# Substitutions in a minibinder against 6-carboxy-5,6,7,8-tetrahydropterin synthase

Target sequence: MRTGYKFKFYLNARHVAIIDGRASNIHPHTWELLINVGAKEDYTISFGEVEKEVQAYLANYEGSFLNEKEEFKDINPTMESIGKVLIPYIKDIISKKEMKFISMEISENPTRTYVIEE

Starting binder sequence: GVNKPVEEMTPKEAAEFLLSFTGLDSSPETFLNFIVPRLKAGTSVEWLLESMVYPAREYLGSVTEKEIEERKEALQKIYDEYVQ

The predicted pose of the binder on its target:
């Protein structure tokens, strides 16, 4: 039997994305991030610490224009690229709590979700 | 679509009304399951209107102030029913 946890976060931010060679207007999204982790049997998990640290990290982007953030200066901030930028820092948080990162999911509409698995 | 004044809409009718402006091929239930958690997490009605309900402004032409207010009222009905 395998057990784990899903942590859910929301990020409100604006972006411009280039799709098929065309830049969109500046527009907002509320991205949902779903972080899947494996539980360790001999370890008491501090859910509040994980939630606090990921939220503190995401606060750097909350309400911002992503294209102007240093991490995105050379990156077209599509949903896929945003996920790829965020995932190393989230994995580091998870690893420092000695949990196993399994996957991160990011979505901006009800019909499509980008999934990054280990 | 819903062909009644917003004040006469049920929350489910408000969801159907708003969904018609998104360009999404989903059910009203799927749309509600997408927007209600965001509202509960603290995303404002105004933010969601801009992100979900009129992002097609570029493709559908301009939306009048009255139309914006009607869509805001519809989303507020969903907020009042499912969040408060």

The target was 6-carboxy-5,6,7,8-tetrahydropterin synthase from Clostridium. Its site comprised strand residues (Tyr10, Asn12 to Arg14, His27 to Glu32, and Ser107) and loop residues (Ser24, Asn25, Gly63, and Glu108 to Thr111). The 84-residue binder initially engaged the target through Phe34, Arg38 and Ala41 in helix 2, Trp47, Glu50 and Ser51 in helix 3, and Leu24 and Thr43 in loops.

All structures and binding effects described here were computed, not measured. Each step was made on, and compared with, the best design up to that point, termed the working design.

## 1. Asp25Glu

The Asp25Glu variant was predicted to bind about as well as the starting design. This binder loop residue only grazed target Thr111 before and after, so the longer acidic side chain changed little. The substitution was not kept.

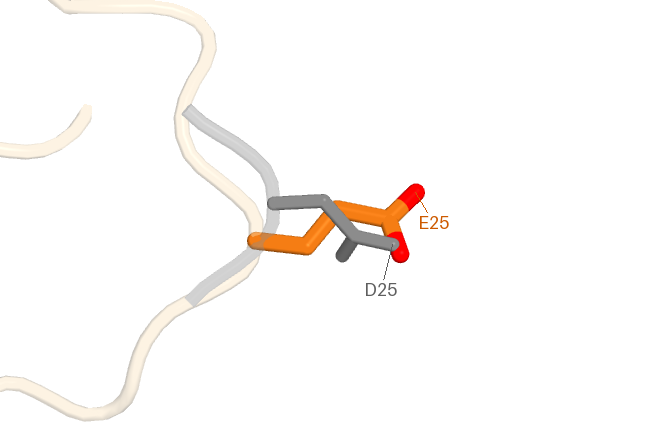
Binder Asp25Glu, with the old side chain in gray and the new one in orange; target residues, blue in other close-ups, are too distant to be drawn. Only one of the repeated predictions is pictured each time, with dashes for its possible hydrogen bonds; the text counts only contacts that most of the models share.

## 2. Pro37Ile

Relative to the working design, Pro37Ile was predicted to bind worse and was discarded. Proline in helix 2 had brushed target Tyr10, whereas isoleucine rested against it, and binder Leu24 gained contact with target Asn109. These added contacts did not explain the decline.

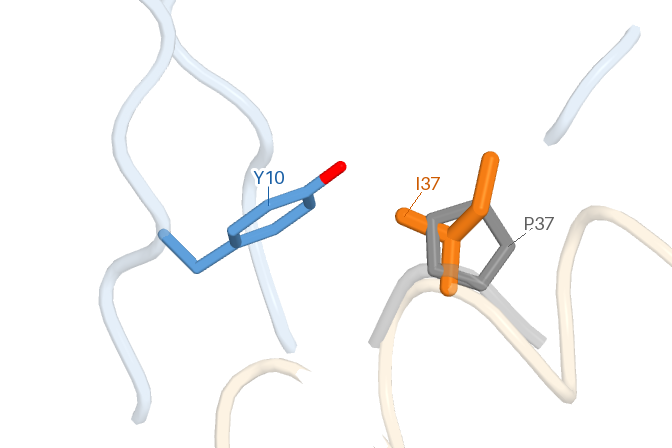
Binder Pro37Ile beside target Tyr10.

## 3. Trp47Val

With Trp47Val, the binder was expected to bind far less avidly. Tryptophan in helix 3 had lain against target Asn12, Ala13, Arg14 and Pro28, with hydrogen bonds to Asn12, Thr30 and the His29 backbone. The variant could not be placed reliably on the target and was dropped. A small branched side chain presumably could not replace the broad indole ring.

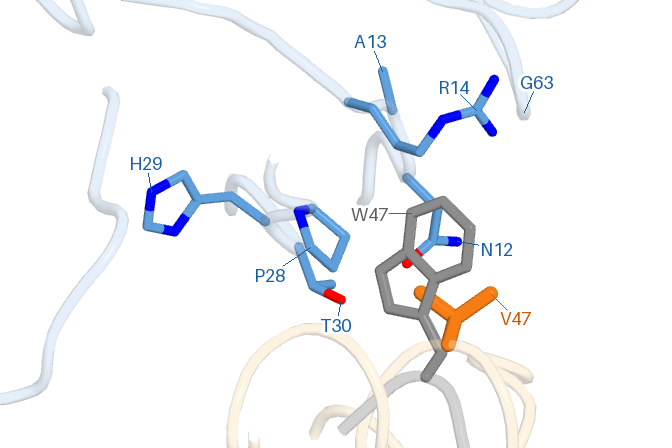
Binder Trp47Val among target residues including Asn12, Arg14, Pro28 and Thr30.

## 4. Trp47Asn

The substitution modeled here was Trp47Asn, and it appeared to impair binding severely. No dependable bound arrangement emerged, and Trp47 was retained. Asparagine can form hydrogen bonds but offers little packing surface, suggesting that polarity alone was insufficient at this position.

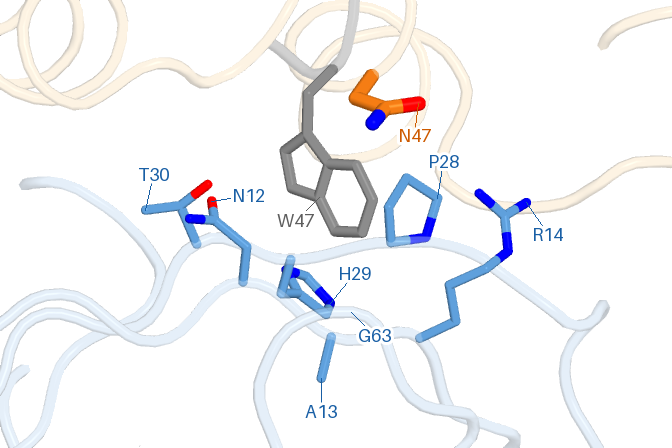
Binder Trp47Asn with target Asn12 to Arg14, Pro28 to Thr30, and Gly63.

## 5. Leu24Phe, Phe34Leu, Ala41Ile and Leu48Trp

Given Leu24Phe, Phe34Leu, Ala41Ile and Leu48Trp, the variant was expected to fall far short of the working design in binding. Previously, binder Leu24 had met target Pro110, binder Phe34 had covered target Glu108 to Pro110, and binder Ala41 had adjoined target Tyr10. Binder Leu48, in helix 3, had only skimmed target Thr30. The variant's placement was uncertain, and the loss could not be assigned to any one substitution. None was kept.

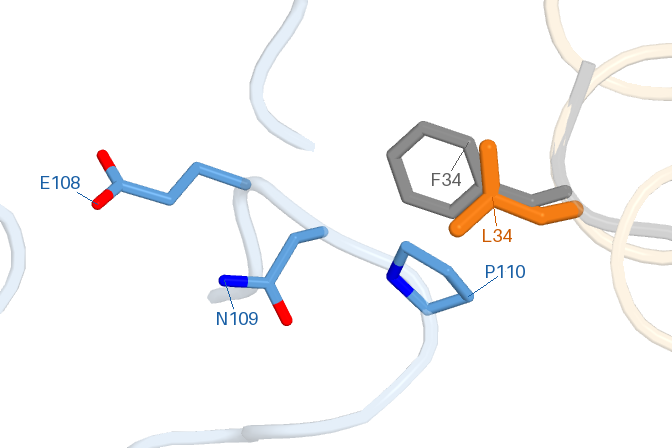
Binder Phe34Leu near target Glu108, Asn109 and Pro110, with the variant superimposed on the earlier design's pose.

## 6. Phe34Leu

The variant carrying Phe34Leu alone was predicted to bind worse and was set aside. Leucine made no lasting contact with the target loop at Glu108 to Pro110, and binder Arg38 lost its hydrogen bond to the backbone of target Thr30. A new contact between binder Arg57 and target His27 apparently did not compensate. The aromatic ring may therefore have helped seat helix 2. The decline was smaller than in step 5, implying that the other substitutions there also contributed.

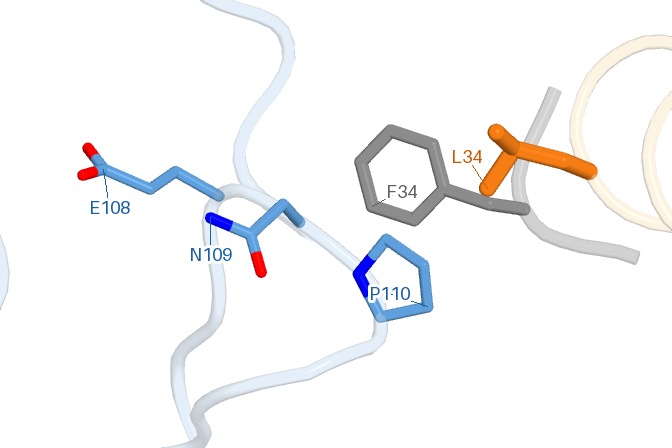
Binder Phe34Leu beside target Glu108, Asn109 and Pro110.

## 7. Trp47Tyr

Relative to the working design, Trp47Tyr was computed to bind far worse and was rejected. Tyrosine lay against target Asn12, Pro28 and Thr30 and hydrogen-bonded to the Ala13 and His29 backbones. However, it lacked tryptophan's packing against target Ala13 and Arg14 and its hydrogen bonds to Asn12 and Thr30. Elsewhere, binder Leu24 reached target Asn109, and binder Arg38 gained a hydrogen bond to target Thr30. Together with steps 3 and 4, this suggested that the site favored the indole's particular shape and bonding geometry, beyond simple aromaticity.

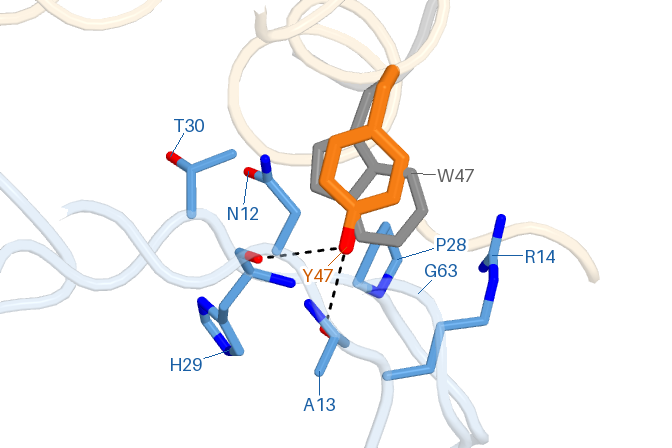
Binder Trp47Tyr among target residues including Asn12, Ala13, Pro28, His29 and Thr30.

## 8. Glu58Asp

With Glu58Asp, the binder was predicted to bind much as before. Neither acid at this helix 3 position engaged the target consistently, which probably made the shortening immaterial. Glu58 was retained.

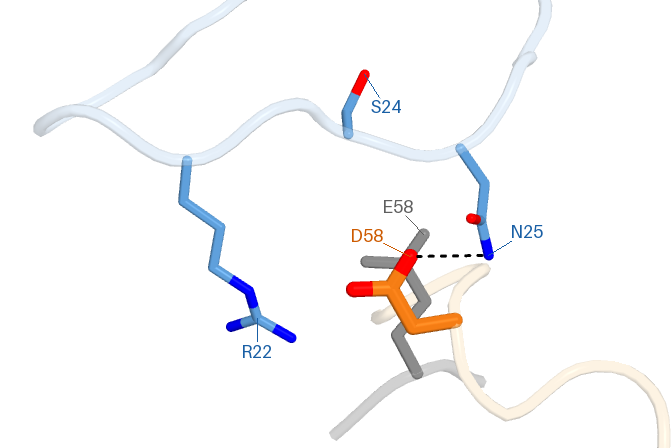
Binder Glu58Asp with target Arg22, Ser24 and Asn25.

## 9. Leu24Met, Ser26Ala, Pro37Lys and Leu48Ile

Leu24Met, Ser26Ala, Pro37Lys and Leu48Ile were modeled together and appeared to impair binding greatly. In the binder loop, Met24 preserved the packing against target Pro110, and Ala26 the glancing contact with it. Binder Lys37 brought a positive charge near target Lys8, while binder Ile48 lost a marginal contact with target Thr30. The hydrogen bond from binder Arg38 to the target Thr30 backbone also disappeared. Repulsion and the missing bond were plausible causes, but neither was isolated. The set was discarded.

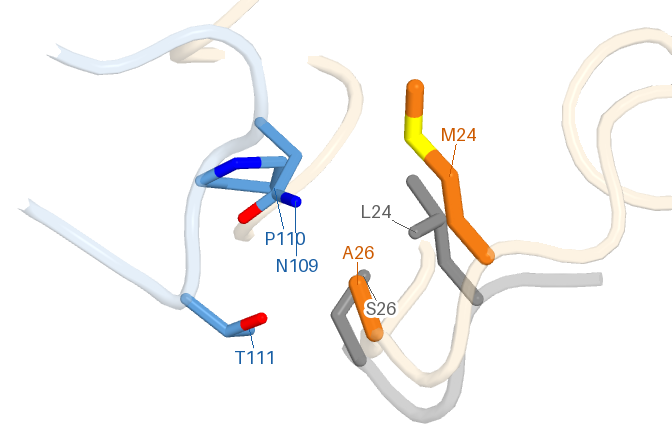
Binder Leu24Met and Ser26Ala with target Asn109, Pro110 and Thr111.

## 10. Leu24Phe, Arg38Lys, Thr43Ile and Glu50Asp

Given Leu24Phe, Arg38Lys, Thr43Ile and Glu50Asp, binding was expected to fall far below that of the working design. Besides altering the residue next to target Pro110, the set replaced the binder's hydrogen-bond partners for the target Thr30 backbone (Arg38) and target Asn12 (Thr43), and its salt-bridge partner for target Arg14 (Glu50). Disturbing these polar links may have been costly, but without a reliable bound structure their fate remained unknown. None of the substitutions was kept.

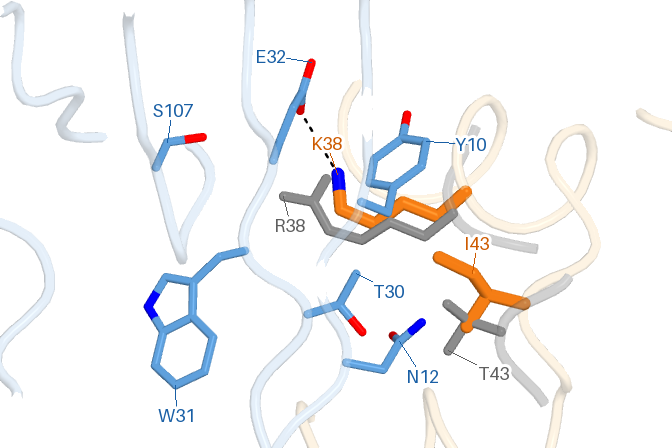
Binder Arg38Lys and Thr43Ile with target residues including Tyr10, Asn12 and Thr30.

## 11. Phe31Tyr, Met52Ile, Glu69Lys and Leu75Ile

The variant combining Phe31Tyr, Met52Ile, Glu69Lys and Leu75Ile was predicted to bind far better and became the working design. In helix 2, Tyr31 settled against target Pro110, whereas phenylalanine had made no persistent contact. Binder Leu24 also gained contact with target Asn109. Ile52 in helix 3 gave up methionine's faint contact with target Glu108, and positions 69 and 75 in helix 4 had no stable target contact before or after. Better coverage of the target loop or changes within the binder might have helped, but no single substitution could be credited.

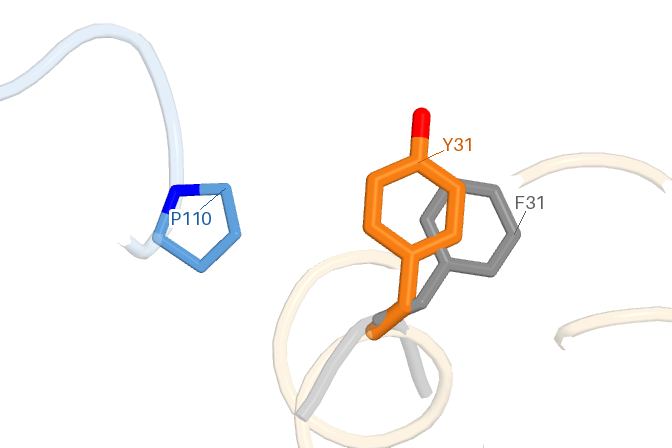
Binder Phe31Tyr beside target Pro110.

## 12. Glu50Leu

Relative to the new working design, Glu50Leu was predicted to bind far worse and was dropped. Leucine preserved the contact with target Pro28 but could not form the salt bridge to target Arg14. Although binder Tyr54 gained contact with target Pro28, nonpolar packing seemed a poor substitute for the charge pair.

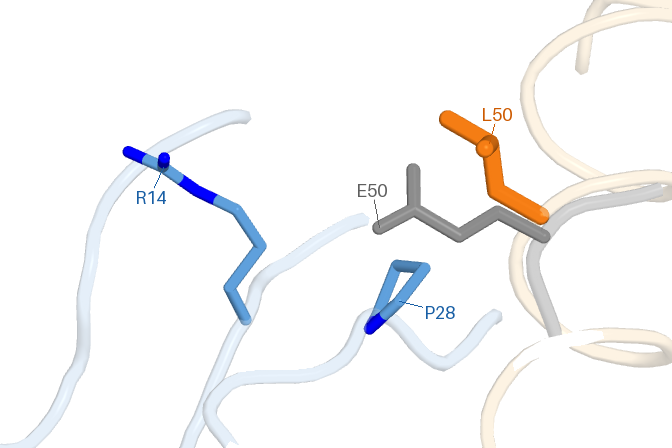
Binder Glu50Leu with target Arg14 and Pro28.

## 13. Pro37Asp

With Pro37Asp, the binder was expected to bind about as avidly as before. Proline's light contact with target Tyr10 gave way to a negative charge near target Glu32, without evident cost. Thus neither removing this proline nor approaching a like charge was necessarily harmful, which cautioned against blaming Lys37 alone in step 9. Pro37 was retained.

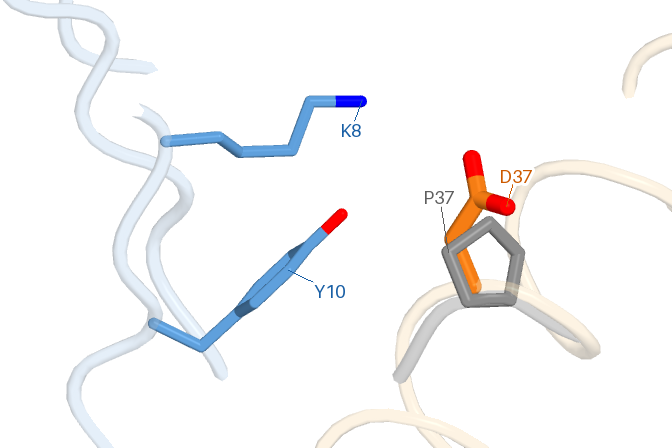
Binder Pro37Asp with target Lys8 and Tyr10.

## 14. Tyr31Lys

The substitution modeled here was Tyr31Lys, and it appeared to leave binding essentially unaffected. Lysine lost tyrosine's contact with target Pro110 and formed no lasting replacement. That contact therefore seemed dispensable and was unlikely to explain the gain in step 11 by itself. Tyr31 stayed in the working design.

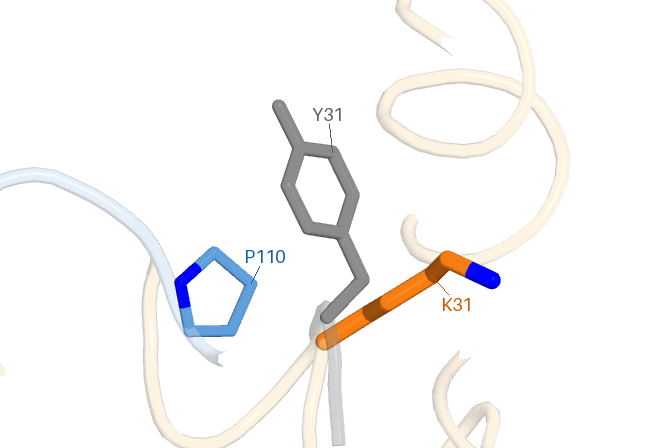
Binder Tyr31Lys beside target Pro110.

## 15. Pro55Asp

Given Pro55Asp, the variant was expected to surpass the working design in binding, and it was carried forward. Neither residue engaged the target steadily, and binder Tyr54 lost contact with target Asn25, so the contacts did not explain the gain. Proline lacks the backbone hydrogen-bond donor used in helices, and its replacement may have stabilized helix 3.

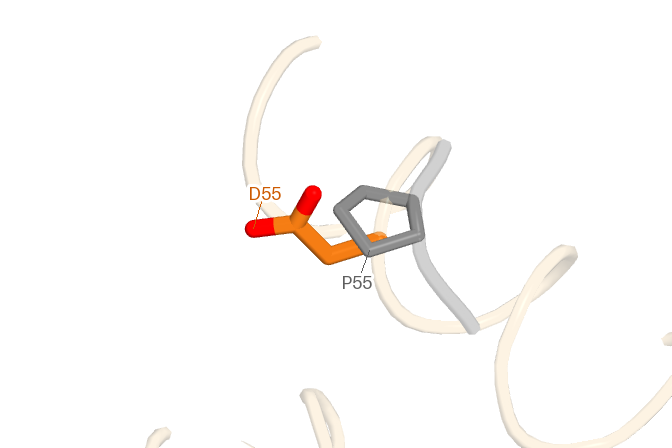
Binder Pro55Asp, with no target residue near enough to be drawn.

## 16. Asp25Glu, Ser26Ala, Phe34Pro and Arg38Lys

The variant with Asp25Glu, Ser26Ala, Phe34Pro and Arg38Lys was predicted to bind far worse and was rejected. Binder Glu25 and Ala26 only grazed target Thr111, and binder Lys38 preserved arginine's contacts with target Tyr10 and Thr30, including the backbone hydrogen bond. Binder Pro34 still met target Pro110 but no longer reached Glu108 or Asn109.

Elsewhere, binder Thr30 gained contact with target Pro110 as binder Tyr31 lost it. Binder Thr43 lost a hydrogen bond to target Thr30, and binder Trp47 parted from target Gly63. Phe34Pro was a plausible contributor, given step 6 and proline's tendency to distort helices, but it was not tested alone.

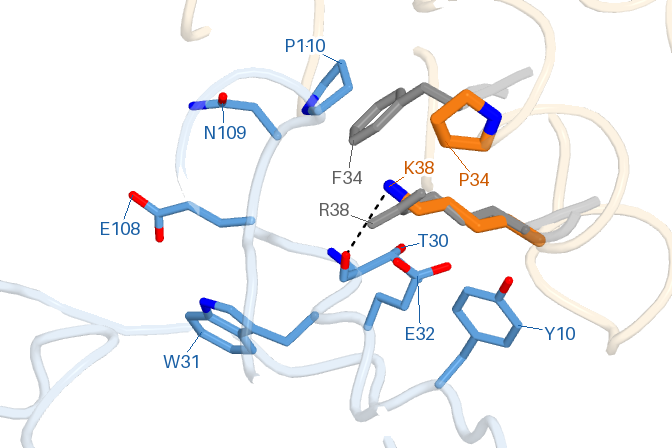
Binder Arg38Lys and Phe34Pro with target residues including Tyr10, Thr30 and Glu108 to Pro110.

## Final design and preferences of the site

The best design overall came from step 15 and carried Phe31Tyr, Met52Ile, Pro55Asp, Glu69Lys and Leu75Ile. It was predicted to bind far better than the starting design, and its interface was modeled with confidence.

Final binder sequence: GVNKPVEEMTPKEAAEFLLSFTGLDSSPETYLNFIVPRLKAGTSVEWLLESIVYDAREYLGSVTEKEIKERKEAIQKIYDEYVQ

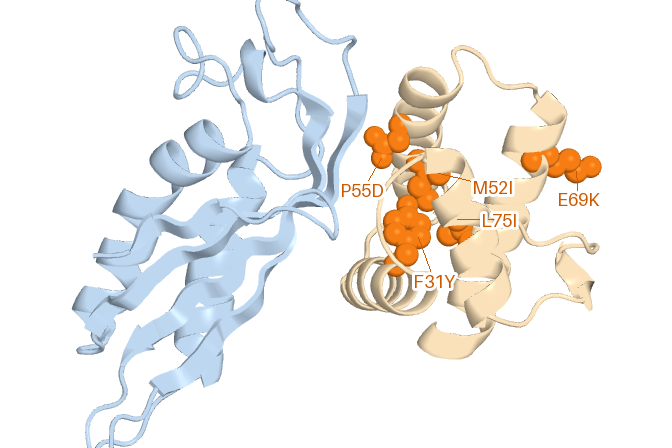
The final complex, with the target in pale blue, the binder in pale orange, and side chains that differ from the start as orange spheres.

The predictions most clearly favored three binder residues: tryptophan at 47, spanning target Asn12 to Arg14 and Pro28 and bonding to the His29 backbone; glutamate at 50, paired with target Arg14; and phenylalanine at 34, covering target Glu108 to Pro110. Binder Leu24 and Ala41 supplied further packing, and Arg38, Thr43 and Ser51 supplied hydrogen bonds, although none was varied alone. Binder positions 25, 31 and 58 tolerated the single substitutions tried.

The predictions disfavored valine, asparagine and even tyrosine at binder position 47, leucine at 34 or 50, isoleucine at 37, and the sets that altered several interface residues at once. Added contacts alone did not ensure a predicted gain. Overall, they favored preserving the aromatic anchors and the salt bridge while varying helix positions that had little or no direct contact with the target.